The target is a bilaterian dynein light chain, a small subunit of the dynein motor complex. Its binding site consists mostly of strands and loops, mixing hydrophobic and charged side chains.

Target sequence: MAASRKAIHYYPLIRHADLCEETKHECVEIIVASCEKFPSNHEAAAKQIKETLDKRCGPSWHCVVGETFALEISYETKNIIYMFLNSNLGVCAWKCS

Starting antibody Fv: VH: QVQLVQSGAEVKKPGSSVKVSCKASGYTFRDSIIHWVRQAPGQGLEWMGEIIIMFDSADYNQRFKGRVTITADESTSTAYMELSSLRSEDTAVYYCARESLQTLIGLDIWGQGTLVTVSS VL: DIVMTQTPLSLSVTPGQPASISCRSSQSPEETGYLLFLHWYLQKPGQSPQLLIYEESKRASGVPDRFSGSGSGTDFTLKISRVEAEDVGVYYCMQEAENSYTFGQGTKLEIK

This is the structural model for those sequences.
């Protein structure tokens, strides 16, 4: 029996976005859609986020999805977003050539 | 022990600037957002702005955007708030407060406050 | 811009009686499509503010269970089931959103 009956609706909270507005909107849309598609598989969500961003916004994007993580990265200025989905799912996506 | 310790009280003349420090200890400074909140005598709390330490990224309440600068020094675990072009209505207690970068629990640790008095 | 409106602005309460403080936001997640979180703080006389309730209803560490928070959308309530002398101070709600942290005006609680 398929468990889905209604799409899960995630509300994002943007913690930090150093992006132009067009790219910010694109990132939020892609992140929300990918996490809704893979609500129990954070690796699959992260892969889809990265691949979709590479195609729509140019390479090379990187993405982490999880409830807890530590992060030390280098990234291109004006190419990072950190956000939560609902109360506990964190997503960071950044571009680095 | 987790704490935020602020610099001491200051008396300033109108038109000058003040820079208040906020030194963190007992936790990983890089994993936090440091907020600045002020309270004029007998008044409520007013959010001034924040700095996300990991990204070295400051954002400000629009009321203060032209006059406030928030910075941090990771090597000393210290955040700073500088308010320029001081006016008598800037007389207030200035607080720093911490928010965890990876949780949504609000401002869980507050500094002791720094009184800034602006008078001629 | 989020506007947070607290009512009442002042309360005088006999010890042992309940108290209720309301906070209304000008925005909701349904309207914006984004999460908005509501927190409660207490500032006791002569002290720095302290966190009481986060995410509308969760008590911070060390907060007695006589404090409870509720609400969603635009309307939020802090309740004290039985007021004690140590509860005197000013209560603030605060809404957290992207790059926007807005306090309510404060509600002063006094003992009568």
């Amino acid at each position: 029996m398929a468990a889905s009956r209604k799409a899960i609706h995630y509300y994002p909270l943007i913690r930090h976005a150093d992006l132009c507005e067009e790219t910010k909107h694109e990132c939020v849309e892609i992140i929300v859609a990918s996490c809704e598609k893979f609500p129990s598989n954070h690796e699959a969500a992260a892969k889809q986020i990265k691949e979709t961003l590479d195609k729509r916004c140019g390479p090379s994007w990187h993405c982490v999805v999880g409830e807890t993580f530590a992060l030390e990265i280098s990234y291109e200025t004006k190419n990072i977003i950190y956000m939560f989905l609902n109360s506990n799912l964190g997503v960071c996506a950044w571009k680095c050539s | 022990q987790v704490q935020l310790v602020q610099s001491g009280a200051e008396v300033k003349k109108p038109g000058s600037s003040v820079k208040v420090s906020c030194k963190a200890s007992g936790y990983t400074f890089r994993d936090s957002i440091i907020h600045w909140v002020r309270q004029a005598p007998g008044q409520g709390l007013e959010w001034m702005g924040e700095i996300i330490i990991m990204f070295d990224s400051a954002d400000y309440n629009q009321r203060f955007k032209g006059r406030v600068t928030i910075t941090a020094d990771e090597s000393t675990s210290t955040a700073y708030m500088e308010l320029s072009s001081l006016r008598s209505e800037d007389t207030a207690v200035y607080y720093c407060a911490r928010e965890s970068l990876q949780t949504l629990i609000g401002l869980d640790i507050w500094g002791q406050g720094t009184l800034v008095t602006v008078s001629s | 811009d989020i506007v947070m409106t607290q009512t009442p602005l002042s309360l005088s309460v006999t010890p042992g009686q309940p108290a209720s403080i309301s906070c209304r936001s000008s925005q909701s997640p349904e309207e914006t499509g984004y999460l908005l979180f509501l927190h409660w703080y207490l500032q006791k006389p002569g002290q720095s503010p302290q966190l009481l309730i986060y995410e509308e209803s969760k008590r911070a560490s060390g907060v007695p269970d006589r404090f409870s928070g509720s609400g969603s959308g635009t309307d939020f309530t802090l309740k004290i089931s039985r007021v004690e002398a140590e509860d005197v101070g000013v209560y603030y709600c605060m809404q957290e959103a992207e790059n926007s942290y807005t306090f309510g005006q404060g509600t002063k609680l006094e003992i009568k």

Residues are numbered sequentially along each chain, not by an antibody scheme. All structures and binding effects come from computation, and none is measured.

## Variant 1: light-chain E30W

With light-chain E30W, the antibody is predicted to bind far worse than the starting design. The glutamate in CDR-L1 only grazes target Y11, yet with tryptophan there is no reliable bound arrangement. So slight a contact does not explain the loss, though the large ring may disturb the loop. E30 stays.

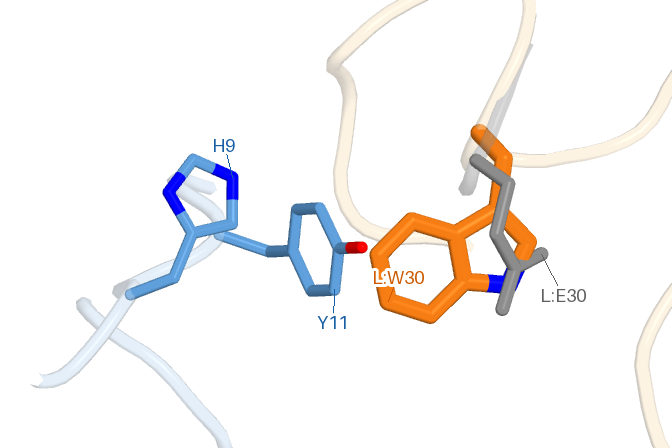
Light-chain E30W overlaid on the earlier pose near target H9 and Y11, with the old side chain gray, the new one orange and target residues blue. Dashes in these pictures mark polar contacts in a single prediction; the text follows the consensus of the predictions, so the two can differ.

## Variant 2: light-chain P29T

The light-chain P29T variant is predicted to associate more readily than the starting design. Threonine rests against target Y11 as proline does. Elsewhere, hydrogen bonds disappear between the heavy-chain S100 backbone and target R15, and between heavy-chain Q102 and the target F69 backbone. These contacts do not explain the gain; removing proline may let CDR-L1 relax. P29T is carried forward.

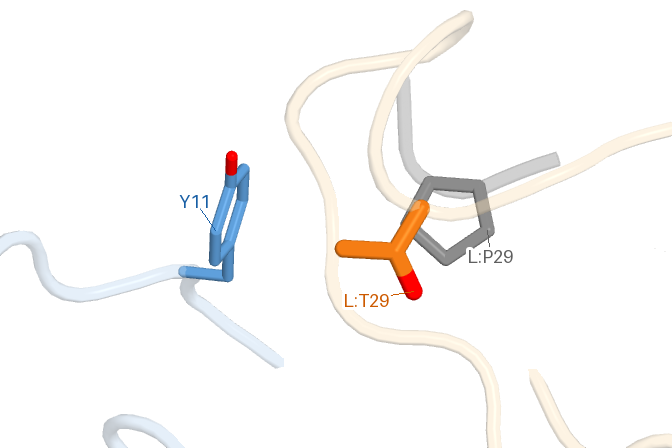
Light-chain P29T beside target Y11.

## Variant 3: light-chain E30V

Following light-chain E30V, modelled binding falls far below the best design so far. The glutamate again has only a glancing contact with target Y11, and the valine variant cannot be placed confidently. Since small and large hydrophobic replacements both fare badly, the loop may need glutamate's charge or polarity. E30 is retained.

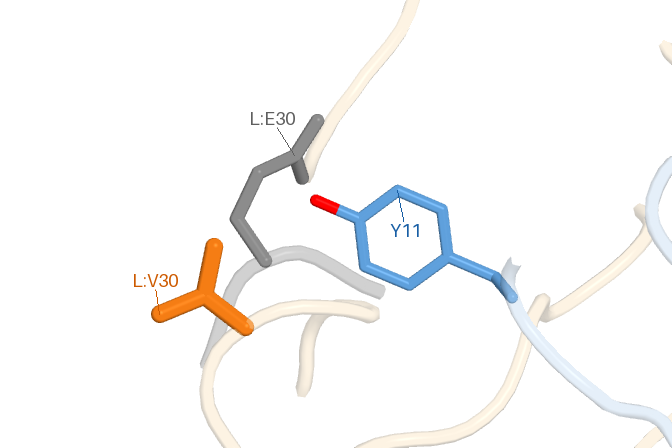
Light-chain E30V overlaid on the earlier pose, with target Y11.

## Variant 4: heavy-chain E99W

Predicted binding under heavy-chain E99W is severely impaired. The CDR-H3 glutamate forms a salt bridge with target R15, whereas tryptophan yields no dependable complex. Its fused rings may be hard to accommodate here, so the loss cannot simply be assigned to charge. The substitution is dropped.

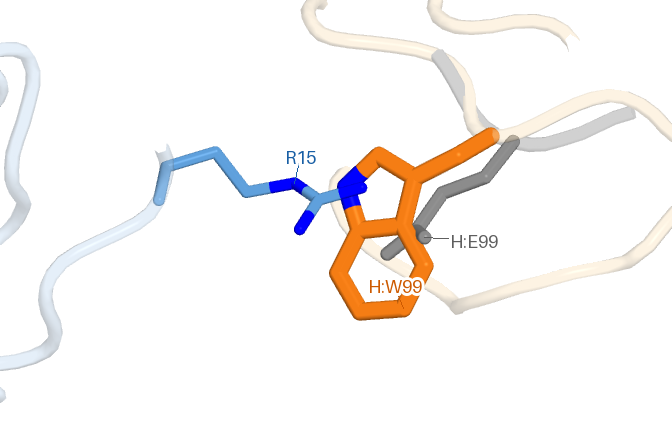
Heavy-chain E99W beside target R15.

## Variant 5: heavy-chain S100Q + Q102H

Computed affinity for heavy-chain S100Q + Q102H improves on the best design so far. Heavy-chain position 100 only brushes target R15, before and after. Heavy-chain Q102 skims target F69, Y82 and F84, while histidine packs against A70 and Y82 and hydrogen-bonds to Y82. Neighboring heavy-chain L101 moves its backbone hydrogen bond from target Y82 to R15 and also packs against that arginine.

Histidine's polar ring is a plausible source of the gain, but neither substitution is tested alone. Both are carried forward.

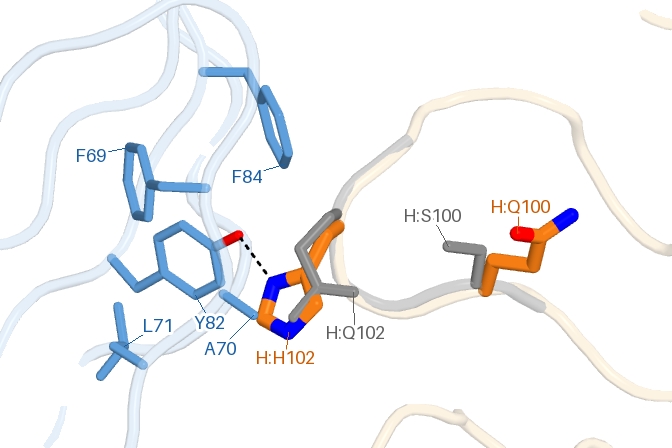
Heavy-chain S100Q + Q102H with target F69, A70, L71, Y82 and F84.

## Variant 6: heavy-chain E99D + light-chain E96Q

With heavy-chain E99D + light-chain E96Q, the antibody is expected to hold the target about as firmly as before. Aspartate keeps the heavy-chain salt bridge to target R15, while glutamine gives up the light-chain one. The heavy-chain Q100 backbone and light-chain Y101 gain hydrogen bonds to R15, which may compensate. Heavy-chain F55 loses its packing with target Y82, as does heavy-chain L101 with target R15. Neither substitution is kept.

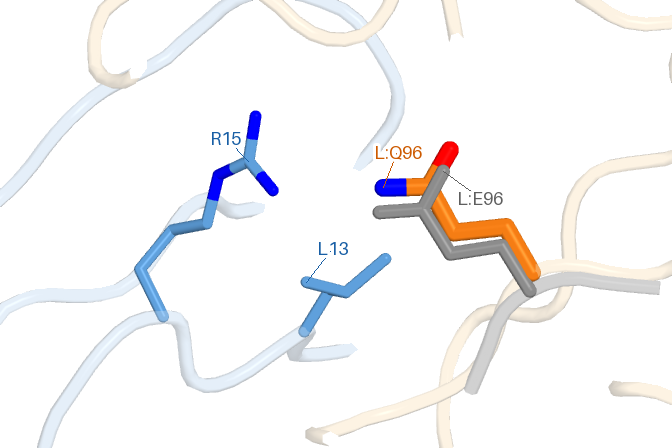
Light-chain E96Q beside target L13 and R15.

## Variant 7: light-chain T29F

As for light-chain T29F, the antibody ends up with far weaker predicted binding. Phenylalanine still lies against target Y11, although heavy-chain H102 loses its packing with target A70. The contacts hardly account for so large a drop, but the position may suit only compact side chains. T29 stays.

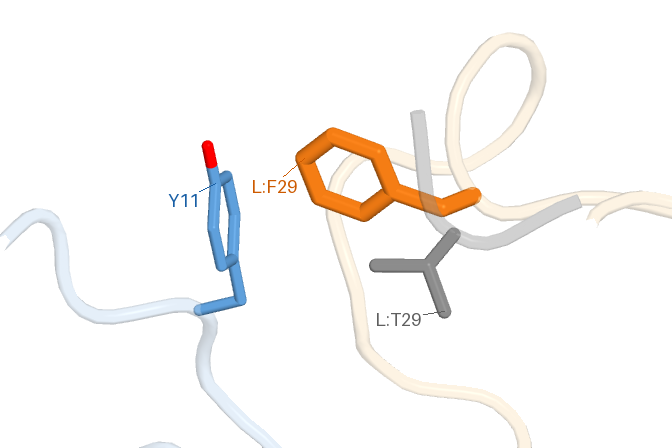
Light-chain T29F beside target Y11.

## Variant 8: heavy-chain E99Q + L101G

The heavy-chain E99Q + L101G variant is predicted to associate much less readily than the best design so far. Glutamine reduces the salt bridge with target R15 to a hydrogen bond. Glycine loses leucine's packing against target R15 and Y82, and its backbone bonds to Y82 instead of R15. Heavy-chain H102 loses its hold on target Y82, and heavy-chain T103 its backbone bond to target R15.

New contacts from heavy-chain S57 to target H16 and light-chain Y34 to target V28 do not compensate. CDR-H3 seems to loosen, though the effects of the substitutions cannot be separated. Both are dropped.

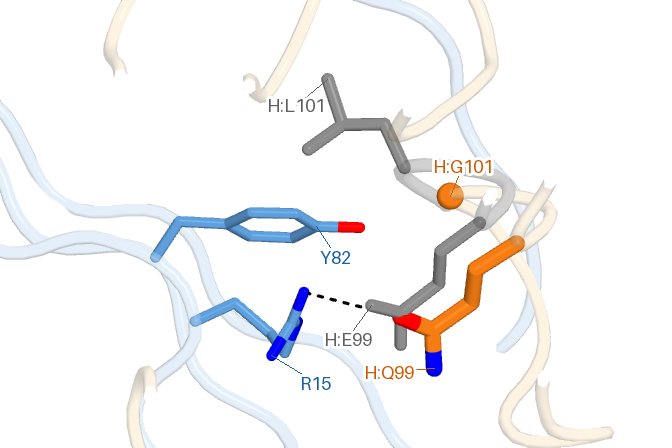
Heavy-chain E99Q + L101G with target R15 and Y82.

## Variant 9: heavy-chain M54E + L104R

Following heavy-chain M54E + L104R, computed binding is sharply reduced, and no convincing pose emerges. The methionine only grazes target L71, whereas the leucine sits against target F84 and S87. Both substitutions bring charge near hydrophobic surface. Arginine replaces the more engaged residue and is the likelier cause, but this is not isolated. Neither is kept.

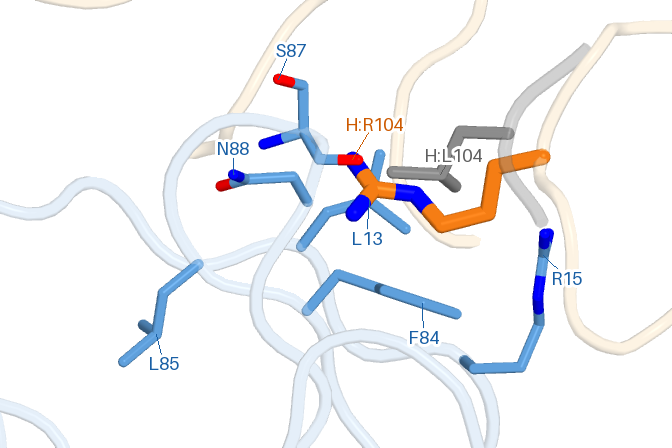
Heavy-chain L104R overlaid on the earlier pose, near target L13, R15, F84 and S87.

## Variant 10: heavy-chain I52G

Modelled binding under heavy-chain I52G is greatly impaired. The CDR-H2 isoleucine packs against target H16, while glycine makes no lasting contact. Light-chain Y34 gains packing with target V28, but this does not offset the loss. Glycine probably both leaves a gap and makes the loop more flexible. I52 stays.

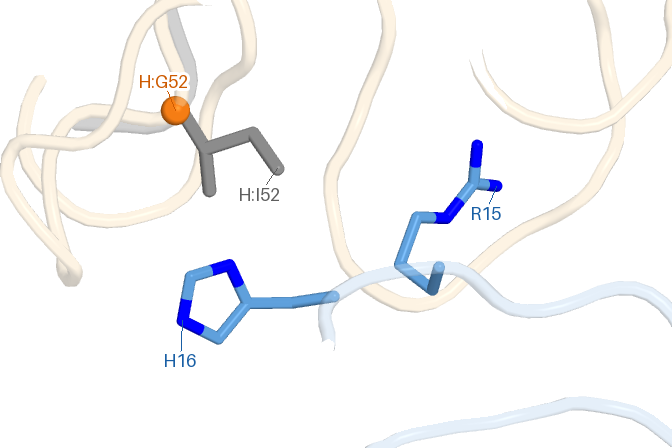
Heavy-chain I52G beside target R15 and H16.

## Variant 11: heavy-chain F55Y

Predicted affinity for heavy-chain F55Y declines steeply from the best design so far. Phenylalanine nestles among target H16, Y75, I80 and Y82, while tyrosine gives no trustworthy pose. The only addition is a hydroxyl, suggesting that this pocket lacks either room or a hydrogen-bond partner for it. F55 is retained.

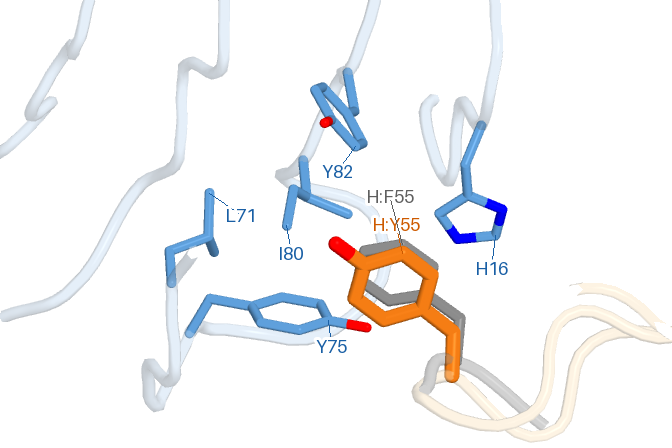
Heavy-chain F55Y overlaid on the earlier pose, with target H16, L71, Y75, I80 and Y82.

## Variant 12: heavy-chain L101Q

With heavy-chain L101Q, the antibody is expected to hold the target far less firmly. Glutamine still packs against target Y82, but no longer against R15, and its backbone hydrogen bond moves from R15 to Y82. Heavy-chain I33, F55 and H102 lose packing with target R15, Y75 and A70, respectively.

Heavy-chain E50 gains a salt bridge to target R15, and heavy-chain R30 and M54 engage target L71. Leucine's hydrophobic fit appears to matter more than these additions, and L101 stays.

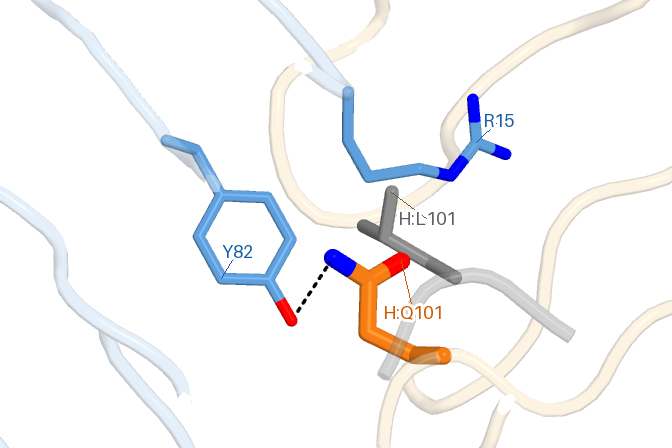
Heavy-chain L101Q with target R15 and Y82.

## Variant 13: heavy-chain M54Y + S57D

As for heavy-chain M54Y + S57D, predicted binding ends up worse. The original residues only brush target L71 and H16, respectively. Tyrosine packs against L71 and hydrogen-bonds to the target I73 backbone, while aspartate packs against and hydrogen-bonds to H16. The richer contacts do not explain the decline; burying polar groups may cost more than it returns. Both substitutions are dropped.

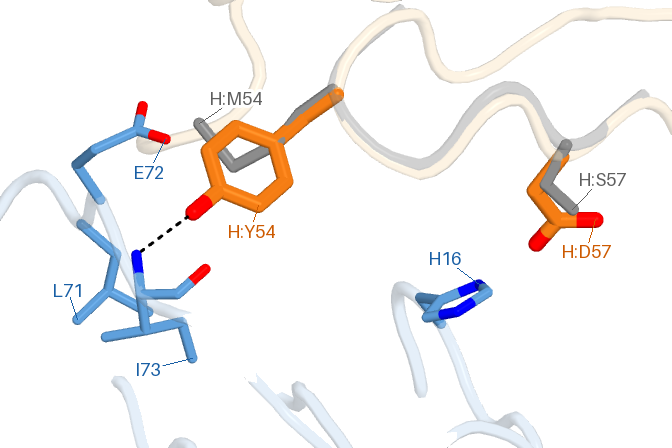
Heavy-chain M54Y + S57D with target H16, L71, E72 and I73.

## Variant 14: light-chain F37L

The light-chain F37L variant is predicted to associate more readily than the best design so far. The CDR-L1 phenylalanine lies against target L13 and S87, while leucine keeps only L13. No new contact explains the gain, though a smaller, more flexible side chain may fit with less strain. F37L is carried forward.

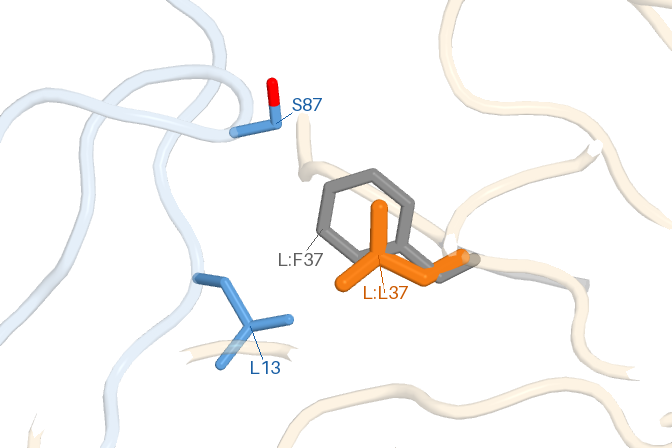
Light-chain F37L beside target L13 and S87.

## Variant 15: light-chain L37I

Following light-chain L37I, computed binding is essentially unaltered. Isoleucine meets target L13 as leucine does, suggesting that size and hydrophobicity matter more here than where the side chain branches. L37 stays.

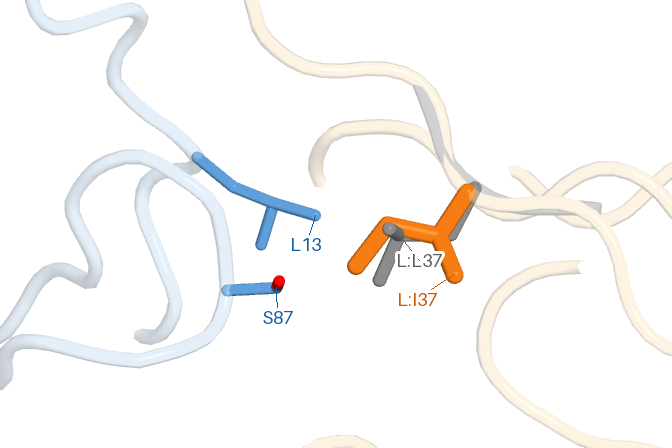
Light-chain L37I beside target L13 and S87.

## Variant 16: heavy-chain E99Y

Predicted binding under heavy-chain E99Y is roughly preserved. The salt bridge to target R15 gives way to a faint contact, and heavy-chain L104 and light-chain E96 stop packing against target L13. That bridge therefore seems dispensable, perhaps because light-chain E96 still pairs with R15. Tryptophan's earlier penalty may reflect its shape, although the surrounding sequence has changed since. E99 is retained.

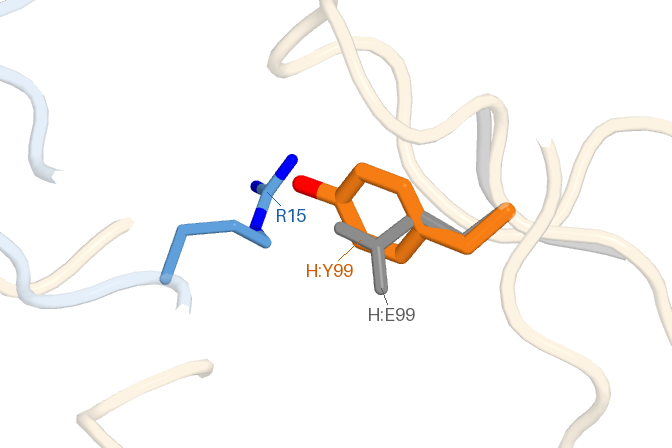
Heavy-chain E99Y beside target R15.

## The resulting design

The overall best is variant 14, which carries light-chain P29T + F37L and heavy-chain S100Q + Q102H. It is predicted to bind far better than the start, with a confidently modelled interface.

Final sequence: VH: QVQLVQSGAEVKKPGSSVKVSCKASGYTFRDSIIHWVRQAPGQGLEWMGEIIIMFDSADYNQRFKGRVTITADESTSTAYMELSSLRSEDTAVYYCAREQLHTLIGLDIWGQGTLVTVSS VL: DIVMTQTPLSLSVTPGQPASISCRSSQSTEETGYLLLLHWYLQKPGQSPQLLIYEESKRASGVPDRFSGSGSGTDFTLKISRVEAEDVGVYYCMQEAENSYTFGQGTKLEIK

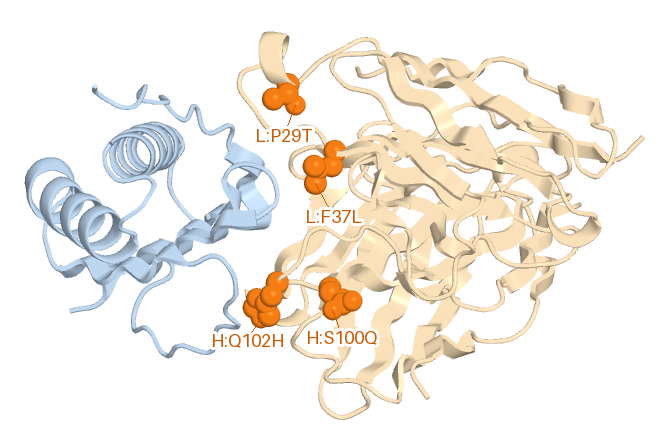
The whole final complex, with the target pale blue, the antibody pale orange and side chains that differ from the start as orange spheres.

## What this target wants

The predictions favor closely fitted hydrophobic side chains around target R15, H16 and Y82: isoleucine at heavy-chain 52, phenylalanine at 55 and leucine at 101. Heavy-chain H102, introduced with Q100, adds packing and hydrogen bonding at target Y82, and heavy-chain L104 covers target L13, F84 and S87. In the light chain, the models prefer compact threonine at 29 against target Y11, glutamate at 30, and leucine or isoleucine at 37 against target L13.

Target R15 pairs with heavy-chain E99 and light-chain E96, and either acid appears replaceable in some settings while the other position stays acidic. Salt bridges from heavy-chain R30 to target E72 and light-chain E98 to target K24 also persist, as does the backbone bond from light-chain L35 to target P12, though these positions are untested.

The predictions argue against a large ring at light-chain 29, hydrophobic residues at light-chain 30, and heavy-chain I52G, F55Y, E99W and L101Q. Heavy-chain E99Q + L101G, M54E + L104R and M54Y + S57D are disfavored as pairs. On this surface, additional contacts alone are a poor guide to predicted binding, and side-chain fit appears to matter more.